On this DUF5110 domain-containing protein from an uncultured Duncaniella species, the binder covers a stretch of beta strand, the loop that follows it and a short helix. The surface mixes tyrosine rings and a leucine with serines, threonines and backbone groups available for hydrogen bonding.

Target sequence: SPETTYHEGDTISYAAPLETLPLFVRAGSFIPTADYPMDNTGDYRTDRYTINYYPAEGESSYTLYEDNPGSTSSLSDKEYRLVTFTGETTPSSINIKIKATGSYPESKKTKKLSFVIHRTGFTPTSVTVDDRKIRNYKYDPTEKTLRFEITLDNDKETPSEIRVQ

The binder is a helical, 75-residue minibinder that starts as: DKYKEKAQKILKDAFKVISENFGSPDALKKFEEFYEKSVKEMIEFMKKNGPSKKDKLIFKQVLKRLIQYSNILRQ

Co-folded model of the target and the binder:
């Protein structure tokens, strides 16, 4: 049994969802990230994430870390990526900026992000990414939940910007 | 051993930075300065001490933990 699995933080990241630190985060400002559990049947992906956002008025952000899970050179060679989500919510709009920095061996140029935005506080009539409309978003008025997918360019120098109005 | 001791000290100091700056408008900025210093420190420590594979993973876990701590201040 390799000790790499022992140090990947399994005691923290898989200590049950209810024991995750985000459980005690300020209401409405948290942007949870999708974890690709290593216990799914060998299907581990870094090219597709599900992002949950619970809007609250004002600004909040969240940074996630990405690398090759078994790599021992991540820190010393700076072979990791940080992806920061910044949310700004008003009573009639939601803006999300996404900025990725860094790379690691065989990291992908793009990433699929499936957003689930909870309790939007208004009925969305428009979703854009960098001013391009997303026509296939889905809004559930009973759950007040907005769902859509984007493709993120991990190498873009400026933040990608999602606007929900 | 010395890698575990270094890791524990960095994490203890990280938590101290959070607790001492809780509620301050500069808290995140001060933590980011600590983060950058800590990353540099770990890299130089590894250059000087020739880490094993296990030692490298210990420091990688510290890096991941520091990022999670920053999220406490980003909310």
């Amino acid at each position: 049994s390799p000790e790499t699995t022992y140090h990947e933080g399994d005691t923290i990241s898989y200590a049950a969802p209810l024991e995750t630190l985000p459980l005690f985060v300020r209401a409405g400002s948290f942007i949870p990230t999708a974890d690709y559990p290593m216990d799914n049947t060998g299907d581990y992906r870094t090219d597709r994430y599900t992002i949950n956002y619970y809007p609250a008025e004002g600004e909040s952000s969240y940074t996630l870390y990405e690398d090759n899970p078994g790599s021992t050179s991540s820190l010393s060679d700076k072979e990791y990526r940080l992806v920061t989500f910044t949310g700004e919510t008003t009573p009639s709009s939601i803006n999300i900026k996404i900025k990725a920095t860094g790379s690691y061996p065989e990291s992908k140029k793009t990433k699929k992000l499936s957003f689930v935005i909870h309790r939007t506080g208004f009925t969305p009539t428009s979703v854009t990414v960098d001013d391009r409309k997303i026509r296939n978003y889905k809004y559930d008025p009973t759950e007040k939940t907005l769902r859509f997918e984007i493709t993120l360019d991990n190498d873009k120098e400026t933040p990608s910007e999602i606007r929900v109005q | 051993d010395k890698y575990k001791e270094k890791a524990q000290k960095i994490l203890k100091d990280a938590f101290k930075v959070i607790s001492e700056n809780f509620g301050s408008p500069d808290a995140l900025k001060k933590f980011e300065e600590f983060y950058e210093k800590s990353v540099k420190e770990m890299i130089e420590f590894m250059k000087k001490n020739g880490p094993s594979k296990k030692d490298k993973l210990i420091f990688k876990q510290v890096l991941k933990r520091l990022i999670q701590y920053s999220n406490i201040l980003r909310q």

All structures and outcomes here are computed rather than measured, so real binding may differ. Every change is made on the binder, and each design is compared with the best so far, called the working design.

Problem: Is Leu63 to Asn predicted to disrupt association with the target?

Solution: Yes, severely. Leu63, on the binder's third helix, rests against target Tyr65 and Tyr80. With Asn, no reliable bound arrangement emerges, probably because a small polar amide is a poor partner for two aromatic rings.

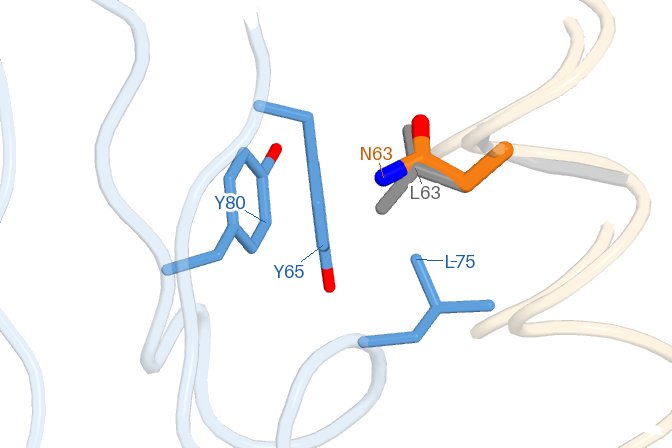
Leu63 to Asn overlaid on the earlier pose, with the old side chain gray, the new one orange and target Tyr65, Leu75 and Tyr80 blue. The close-ups each come from a single predicted structure, whose polar contacts are dashed; the text counts only contacts that most of the models share.

Problem: Does predicted binding survive Ile58 to Asn and Phe59 to Leu intact?

Solution: No, it weakens sharply, and the binder's placement becomes uncertain. On the third helix, Phe59 leans on target Leu75, while Ile58 has no lasting target partner. Leucine may cover less surface than the ring, but either change could be responsible.

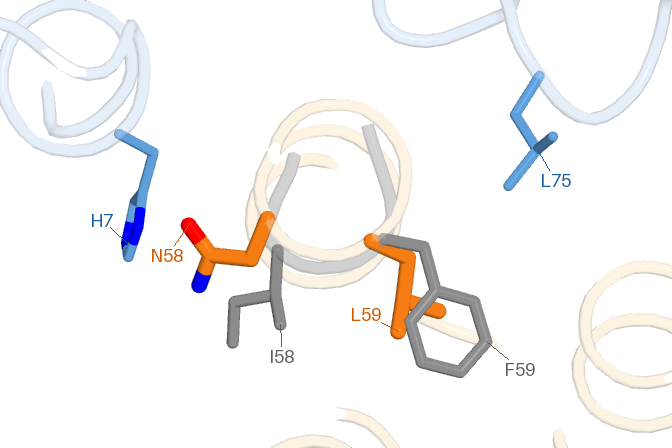
Ile58 to Asn and Phe59 to Leu on the earlier pose, with target His7 and Leu75.

Problem: Should Lys60 to Arg and Gln61 to Met go into affinity maturation?

Solution: No; they seem to undermine predicted binding badly, leaving no dependable complex. Lys60 forms a salt bridge with target Asp67 and hydrogen bonds to the adjoining loop backbone, whereas Gln61 only grazes target Ile12. Arginine keeps the charge, but its broader tip may fit that loop poorly.

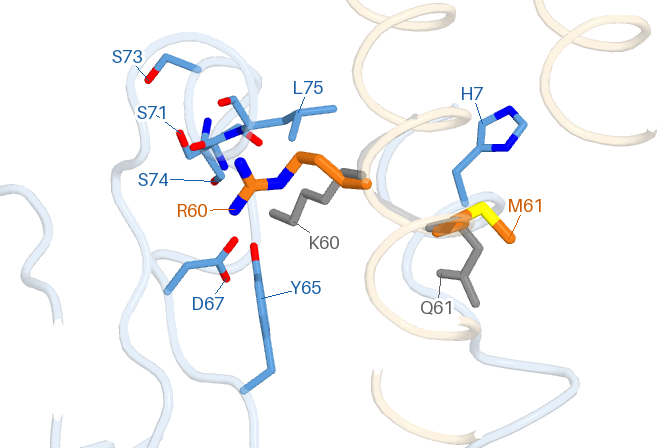
Lys60 to Arg and Gln61 to Met on the earlier pose, with target Asp67 and Ser71.

Problem: Evaluate Arg65 to Ile with Arg74 to Met: better binder, worse binder, or equivalent?

Solution: A worse binder, by prediction. Ile65 gains a contact with target Ala15, and the binder shifts. Near the end of the third helix, Met74 keeps arginine's backbone bond to target Ser61 but loses the hydrogen bond to target Thr63, which may outweigh that gain.

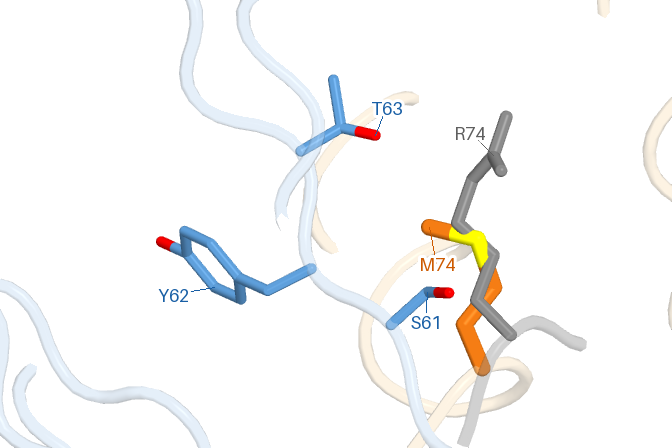
Arg74 to Met beside target Ser61, Tyr62 and Thr63.

Problem: Do Leu57 to His and Ile58 to Leu disrupt the modelled association?

Solution: Yes, heavily. Leu57 sits against target Thr72, and a more polar histidine may suit that spot less well. The binder can no longer be placed reliably, and the change at position 58 may share the blame.

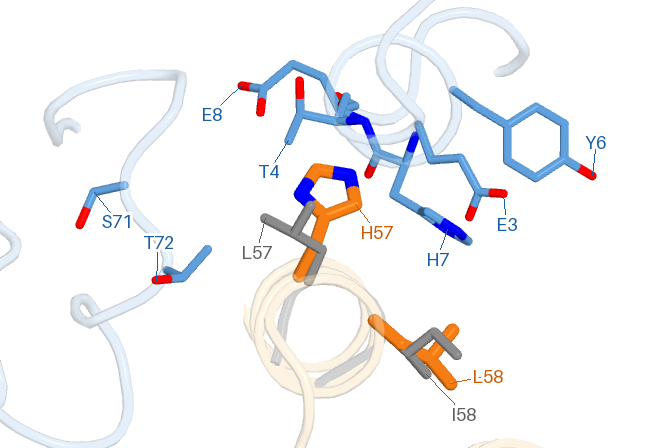
Leu57 to His and Ile58 to Leu on the earlier pose, with target His7 and Thr72.

Problem: Does computed binding survive Ile58 to Val alone?

Solution: No, it falls steeply, with no convincing bound structure. Valine is just one carbon smaller, and Ile58 has no steady hold on the target, so the contacts do not explain this result.

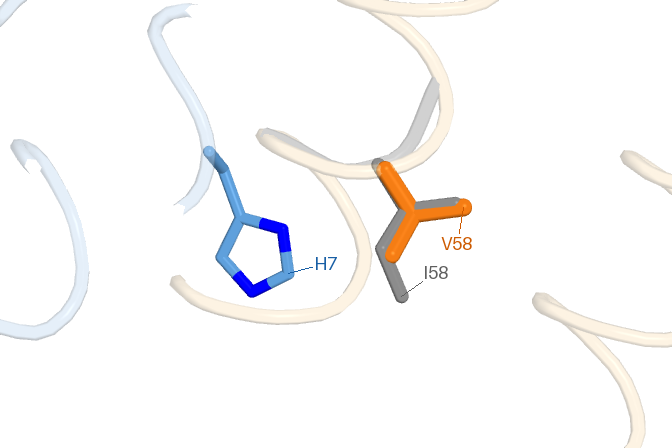
Ile58 to Val on the earlier pose, with target His7.

Problem: Should Met46 to Glu go into affinity maturation?

Solution: Yes; it seems to boost predicted binding, and it joins the working design. Met46, on the second helix, lies against target Leu75 and Ser76. Glutamate still touches that leucine and adds hydrogen bonds to both backbones and the serine hydroxyl, plausibly a more precise anchor on the short helix.

The binder also shifts. Its Phe15 and Phe22 reach target Leu21 and Pro22, its Ile43 moves from target Leu75 to Ser76, and its Lys56 and Leu57 let go of target Thr72.

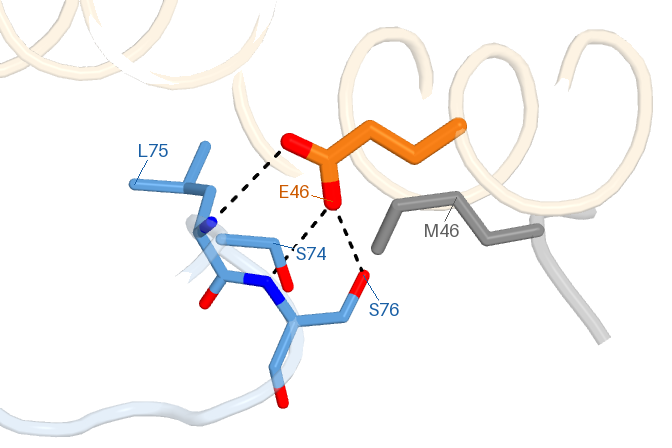
Met46 to Glu beside target Ser74, Leu75 and Ser76.

Problem: Evaluate Phe15 to Tyr with Ile72 to Phe: better, worse, or equivalent?

Solution: A better predicted binder, so both are kept. On the first helix, Tyr15 retains the contacts with target Ala16 and Leu21. On the third, Phe72 stays on target Leu21 and trades target Leu23 for Pro22, while binder Gln75 loses a hydrogen bond to target Ser29. Aromatic rings often sit well against proline, but neither change is tested alone.

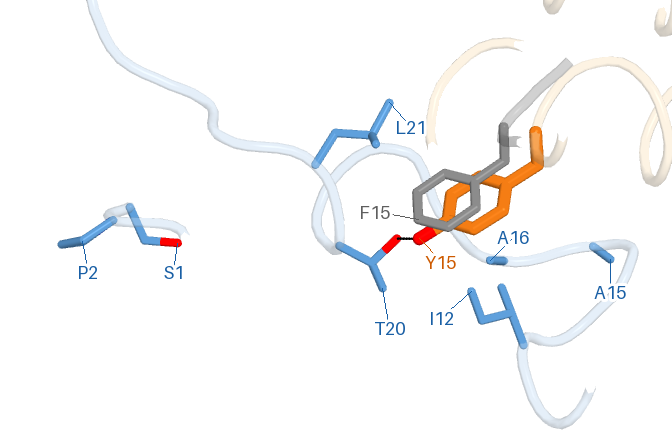
Phe15 to Tyr beside target Ala16 and Leu21.

Problem: Are Lys56 to Tyr and Lys60 to His expected to disrupt association?

Solution: Yes, drastically, and no clear docking remains. In the working design, Lys56 lies along target Ser73 and Ser74, and Lys60 hydrogen bonds to target Ser71 and Ser73. Stiff rings probably follow this polar loop less easily than flexible lysines.

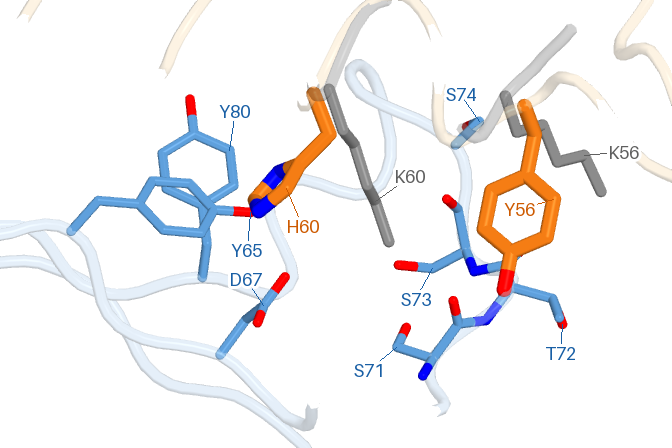
Lys56 to Tyr and Lys60 to His on the earlier pose, with target Ser71, Ser73 and Ser74.

Problem: Does predicted binding survive Arg74 to Gln intact?

Solution: No, it weakens. Glutamine still hydrogen bonds to target Ser61, but loses the backbone pairing there and the bond to target Thr63. Methionine also misses that threonine, suggesting that the position needs both arginine's reach and its polar tip.

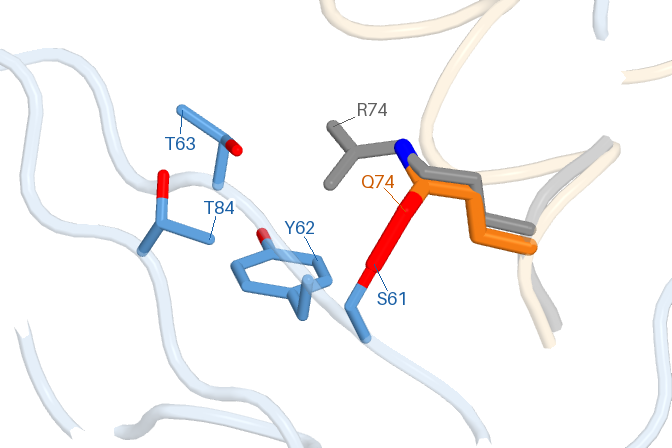
Arg74 to Gln beside target Ser61 and Thr63.

Problem: Do Lys56 to Phe and Lys64 to Met belong in affinity maturation?

Solution: No; predicted binding suffers greatly, and the complex becomes uncertain. Lys56 borders target Ser73 and Ser74, and Lys64 rests on target Tyr65. Swapping two positive charges for greasy groups may be costly near the acidic target Asp67.

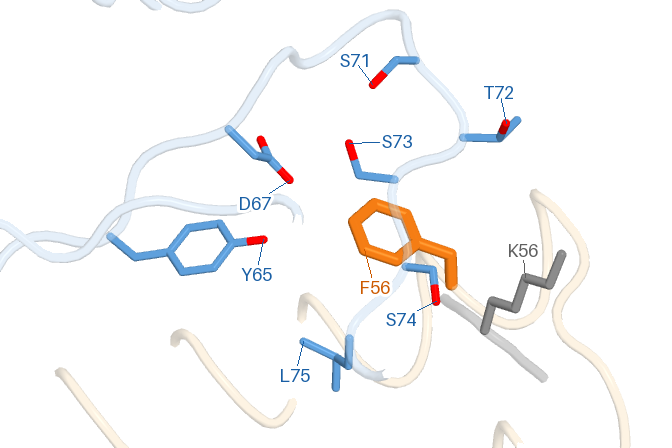
Lys56 to Phe beside target Thr72, Ser73 and Ser74.

Problem: Evaluate Leu57 to Phe with Ile67 to Phe: better, worse, or equivalent?

Solution: A far worse predicted binder, with no trustworthy placement. Leu57 now only brushes target Ser71, but Ile67 nestles against target Thr63 and Tyr65. A ring there may crowd the binder's third helix off the strand.

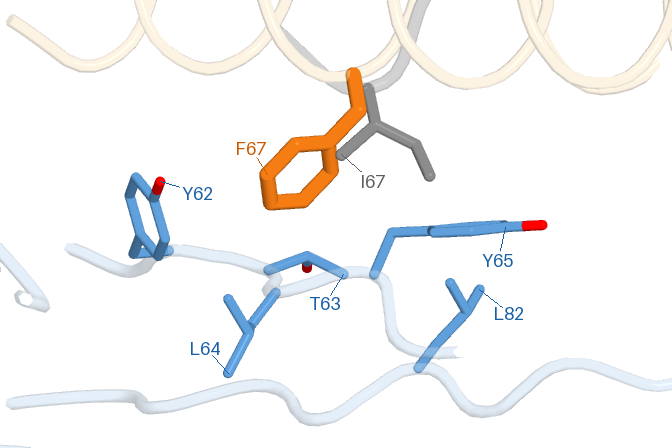
Ile67 to Phe on the earlier pose, with target Thr63 and Tyr65.

Problem: Do Ile18 to Val and Ile43 to Met disrupt the computed association?

Solution: No, it is essentially unaffected, and the working design stands. Shortening Ile18 on the first helix loses target Leu21, while Met43 on the second keeps target Ser76 and adds target Leu75 and Lys78. The loss and gain may cancel.

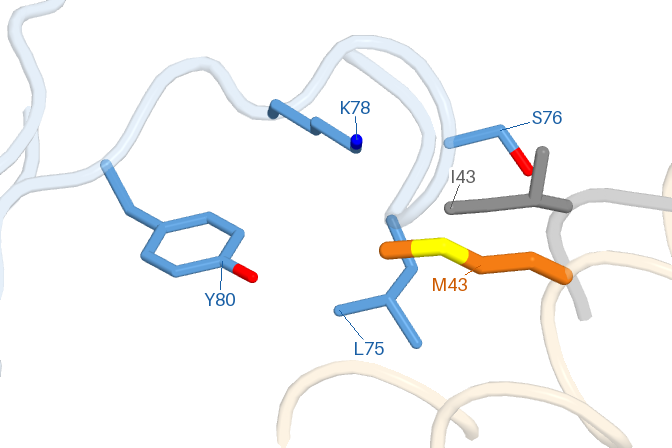
Ile43 to Met beside target Leu75, Ser76 and Lys78.

Problem: Does modelled binding survive Lys60 to Ser and Ile67 to His intact?

Solution: No, it drops sharply, leaving the bound position unresolved. Serine is probably too short for lysine's bonds to target Ser71 and Ser73, and histidine puts a polar ring where isoleucine meets target Thr63 and Tyr65. Either could do the damage.

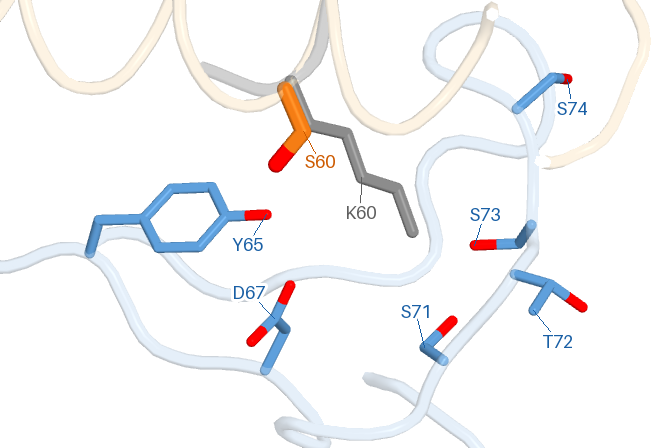
Lys60 to Ser on the earlier pose, with target Ser71 and Ser73.

Problem: Should Phe22 to Asn and Gln75 to Leu go into affinity maturation?

Solution: No; they are predicted to undermine binding severely. Asn22, in a binder loop, loses the ring's contact with target Pro22. At the binder's tip, leucine still touches target Ser29 but gives up target Tyr62 and the hydrogen bond to the backbone of target Phe30. Binder Glu46 also loses its bond to target Leu75, so the disturbance seems to spread.

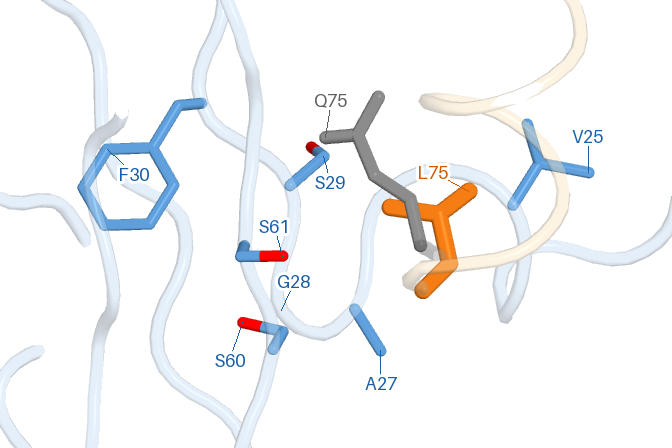
Gln75 to Leu beside target Ser29 and Phe30.

Problem: Evaluate Lys53 to Glu with Gln68 to Leu: better, worse, or equivalent?

Solution: Much worse, as computed. On the third helix, Glu53 still meets target Thr72, while Leu68 loses target Leu18. Binder Arg65 gains target Tyr14, but binder Tyr15 leaves target Ala16, and binder Phe22 and Phe72 leave target Pro22. The lost packing or the charge reversal could be responsible.

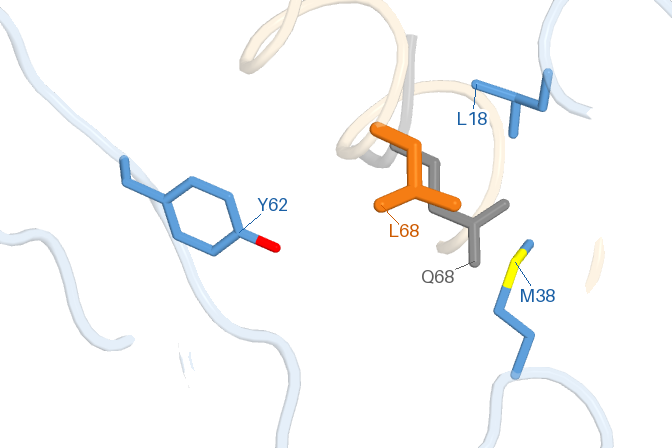
Gln68 to Leu with target Leu18, Met38 and Tyr62.

Problem: Is Glu46 to Asn predicted to disrupt association?

Solution: Yes, profoundly, with no credible complex left. Asparagine is shorter and neutral, so it probably cannot reproduce glutamate's hydrogen bonds to target Leu75 and Ser76, and it lacks the greasy surface that methionine offers.

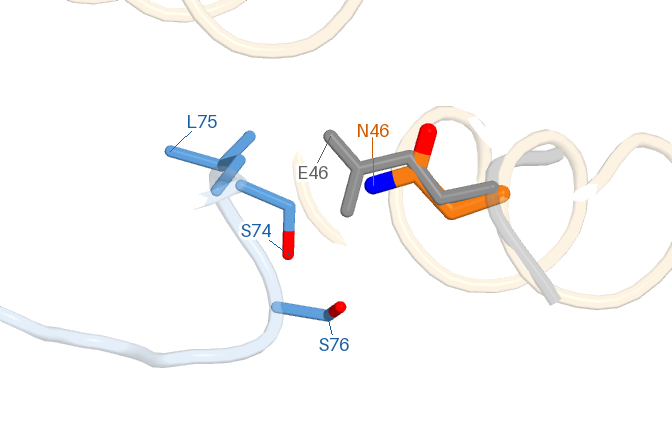
Glu46 to Asn on the earlier pose, with target Leu75 and Ser76.

Problem: Does predicted binding survive Leu63 to Phe and Gln68 to Glu intact?

Solution: Yes, and it improves, so both enter the working design. Phe63 touches the same target Tyr65, Leu75 and Tyr80 as leucine, and its larger ring may fill that patch more fully. Glu68 loses target Leu18, and binder Phe22 loses target Pro22. The added charge could also matter, so the credit stays with the pair.

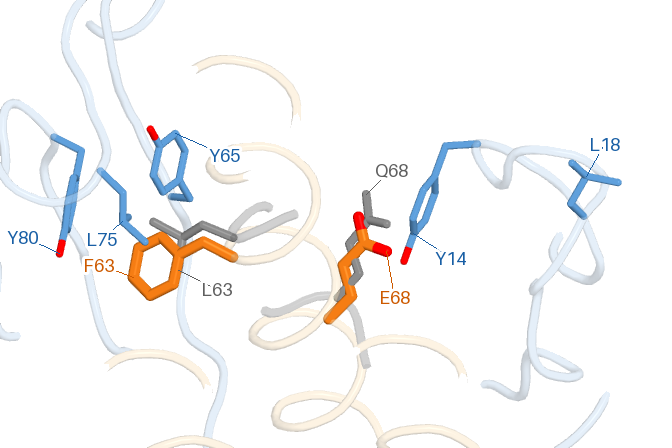
Leu63 to Phe and Gln68 to Glu with target Leu18, Tyr65, Leu75 and Tyr80.

Problem: Should Phe72 to Tyr and Gln75 to Arg go into affinity maturation?

Solution: Optional; predicted binding seems unaffected, and neither is kept. Phe72 now only skims target Pro22, whereas tyrosine packs there and bonds to its backbone. Arg75 trades glutamine's bonds to target Arg26, Ser29 and Phe30 for one to target Phe24, and brings like charge near that arginine. Gains and losses plausibly balance.

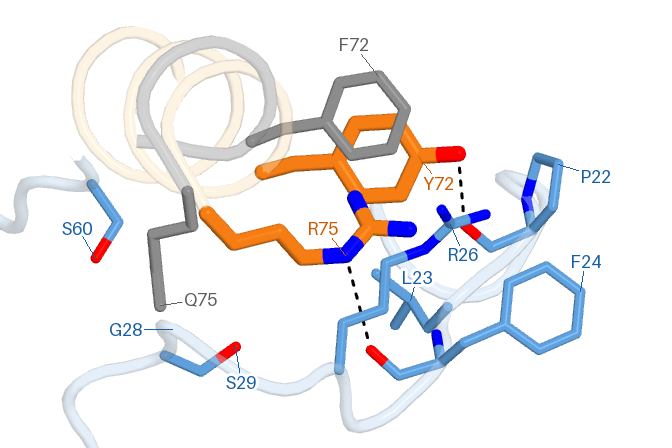
Phe72 to Tyr and Gln75 to Arg with target Pro22, Phe24 and Arg26.

The best design carries Phe15 to Tyr, Met46 to Glu, Leu63 to Phe, Gln68 to Glu and Ile72 to Phe. It is predicted to be far better than the start, with a confidently modelled interface.

Final sequence: DKYKEKAQKILKDAYKVISENFGSPDALKKFEEFYEKSVKEMIEFEKKNGPSKKDKLIFKQVFKRLIEYSNFLRQ

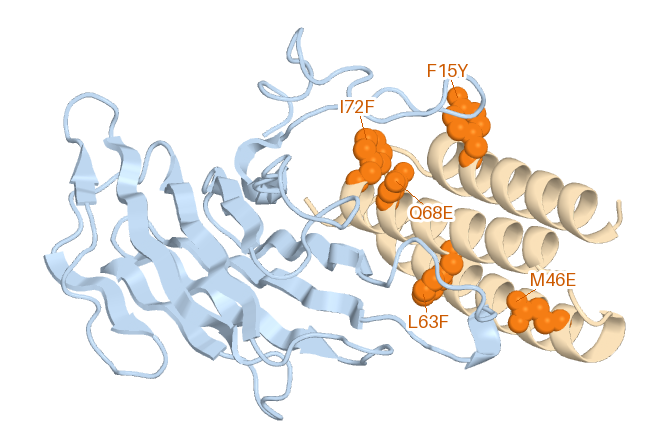
The final complex, with the target pale blue, the binder pale orange and the changed side chains as orange spheres.

The predictions favor a hydrophobic center with polar anchors around it. In the center, binder Phe63 covers target Tyr65, Leu75 and Tyr80, with the branched Ile67 beside it on the helix. Off to one side, binder Tyr15, Ile18 and Tyr69 gather around target Leu21. The favored anchors are long and polar: Glu46 for target Leu75 and Ser76, Lys56 and Lys60 for the target's serine-rich loop, Arg74 for target Ser61 and Thr63, and Gln75 for target Ser29 and Phe30.

Single changes argue against asparagine at binder positions 46 and 63, glutamine at 74, and even trimming Ile58, despite its lack of steady target contacts. Paired changes argue, less directly, against rings at 56 or 67, replacing Lys60, and a greasy residue at the binder's tip.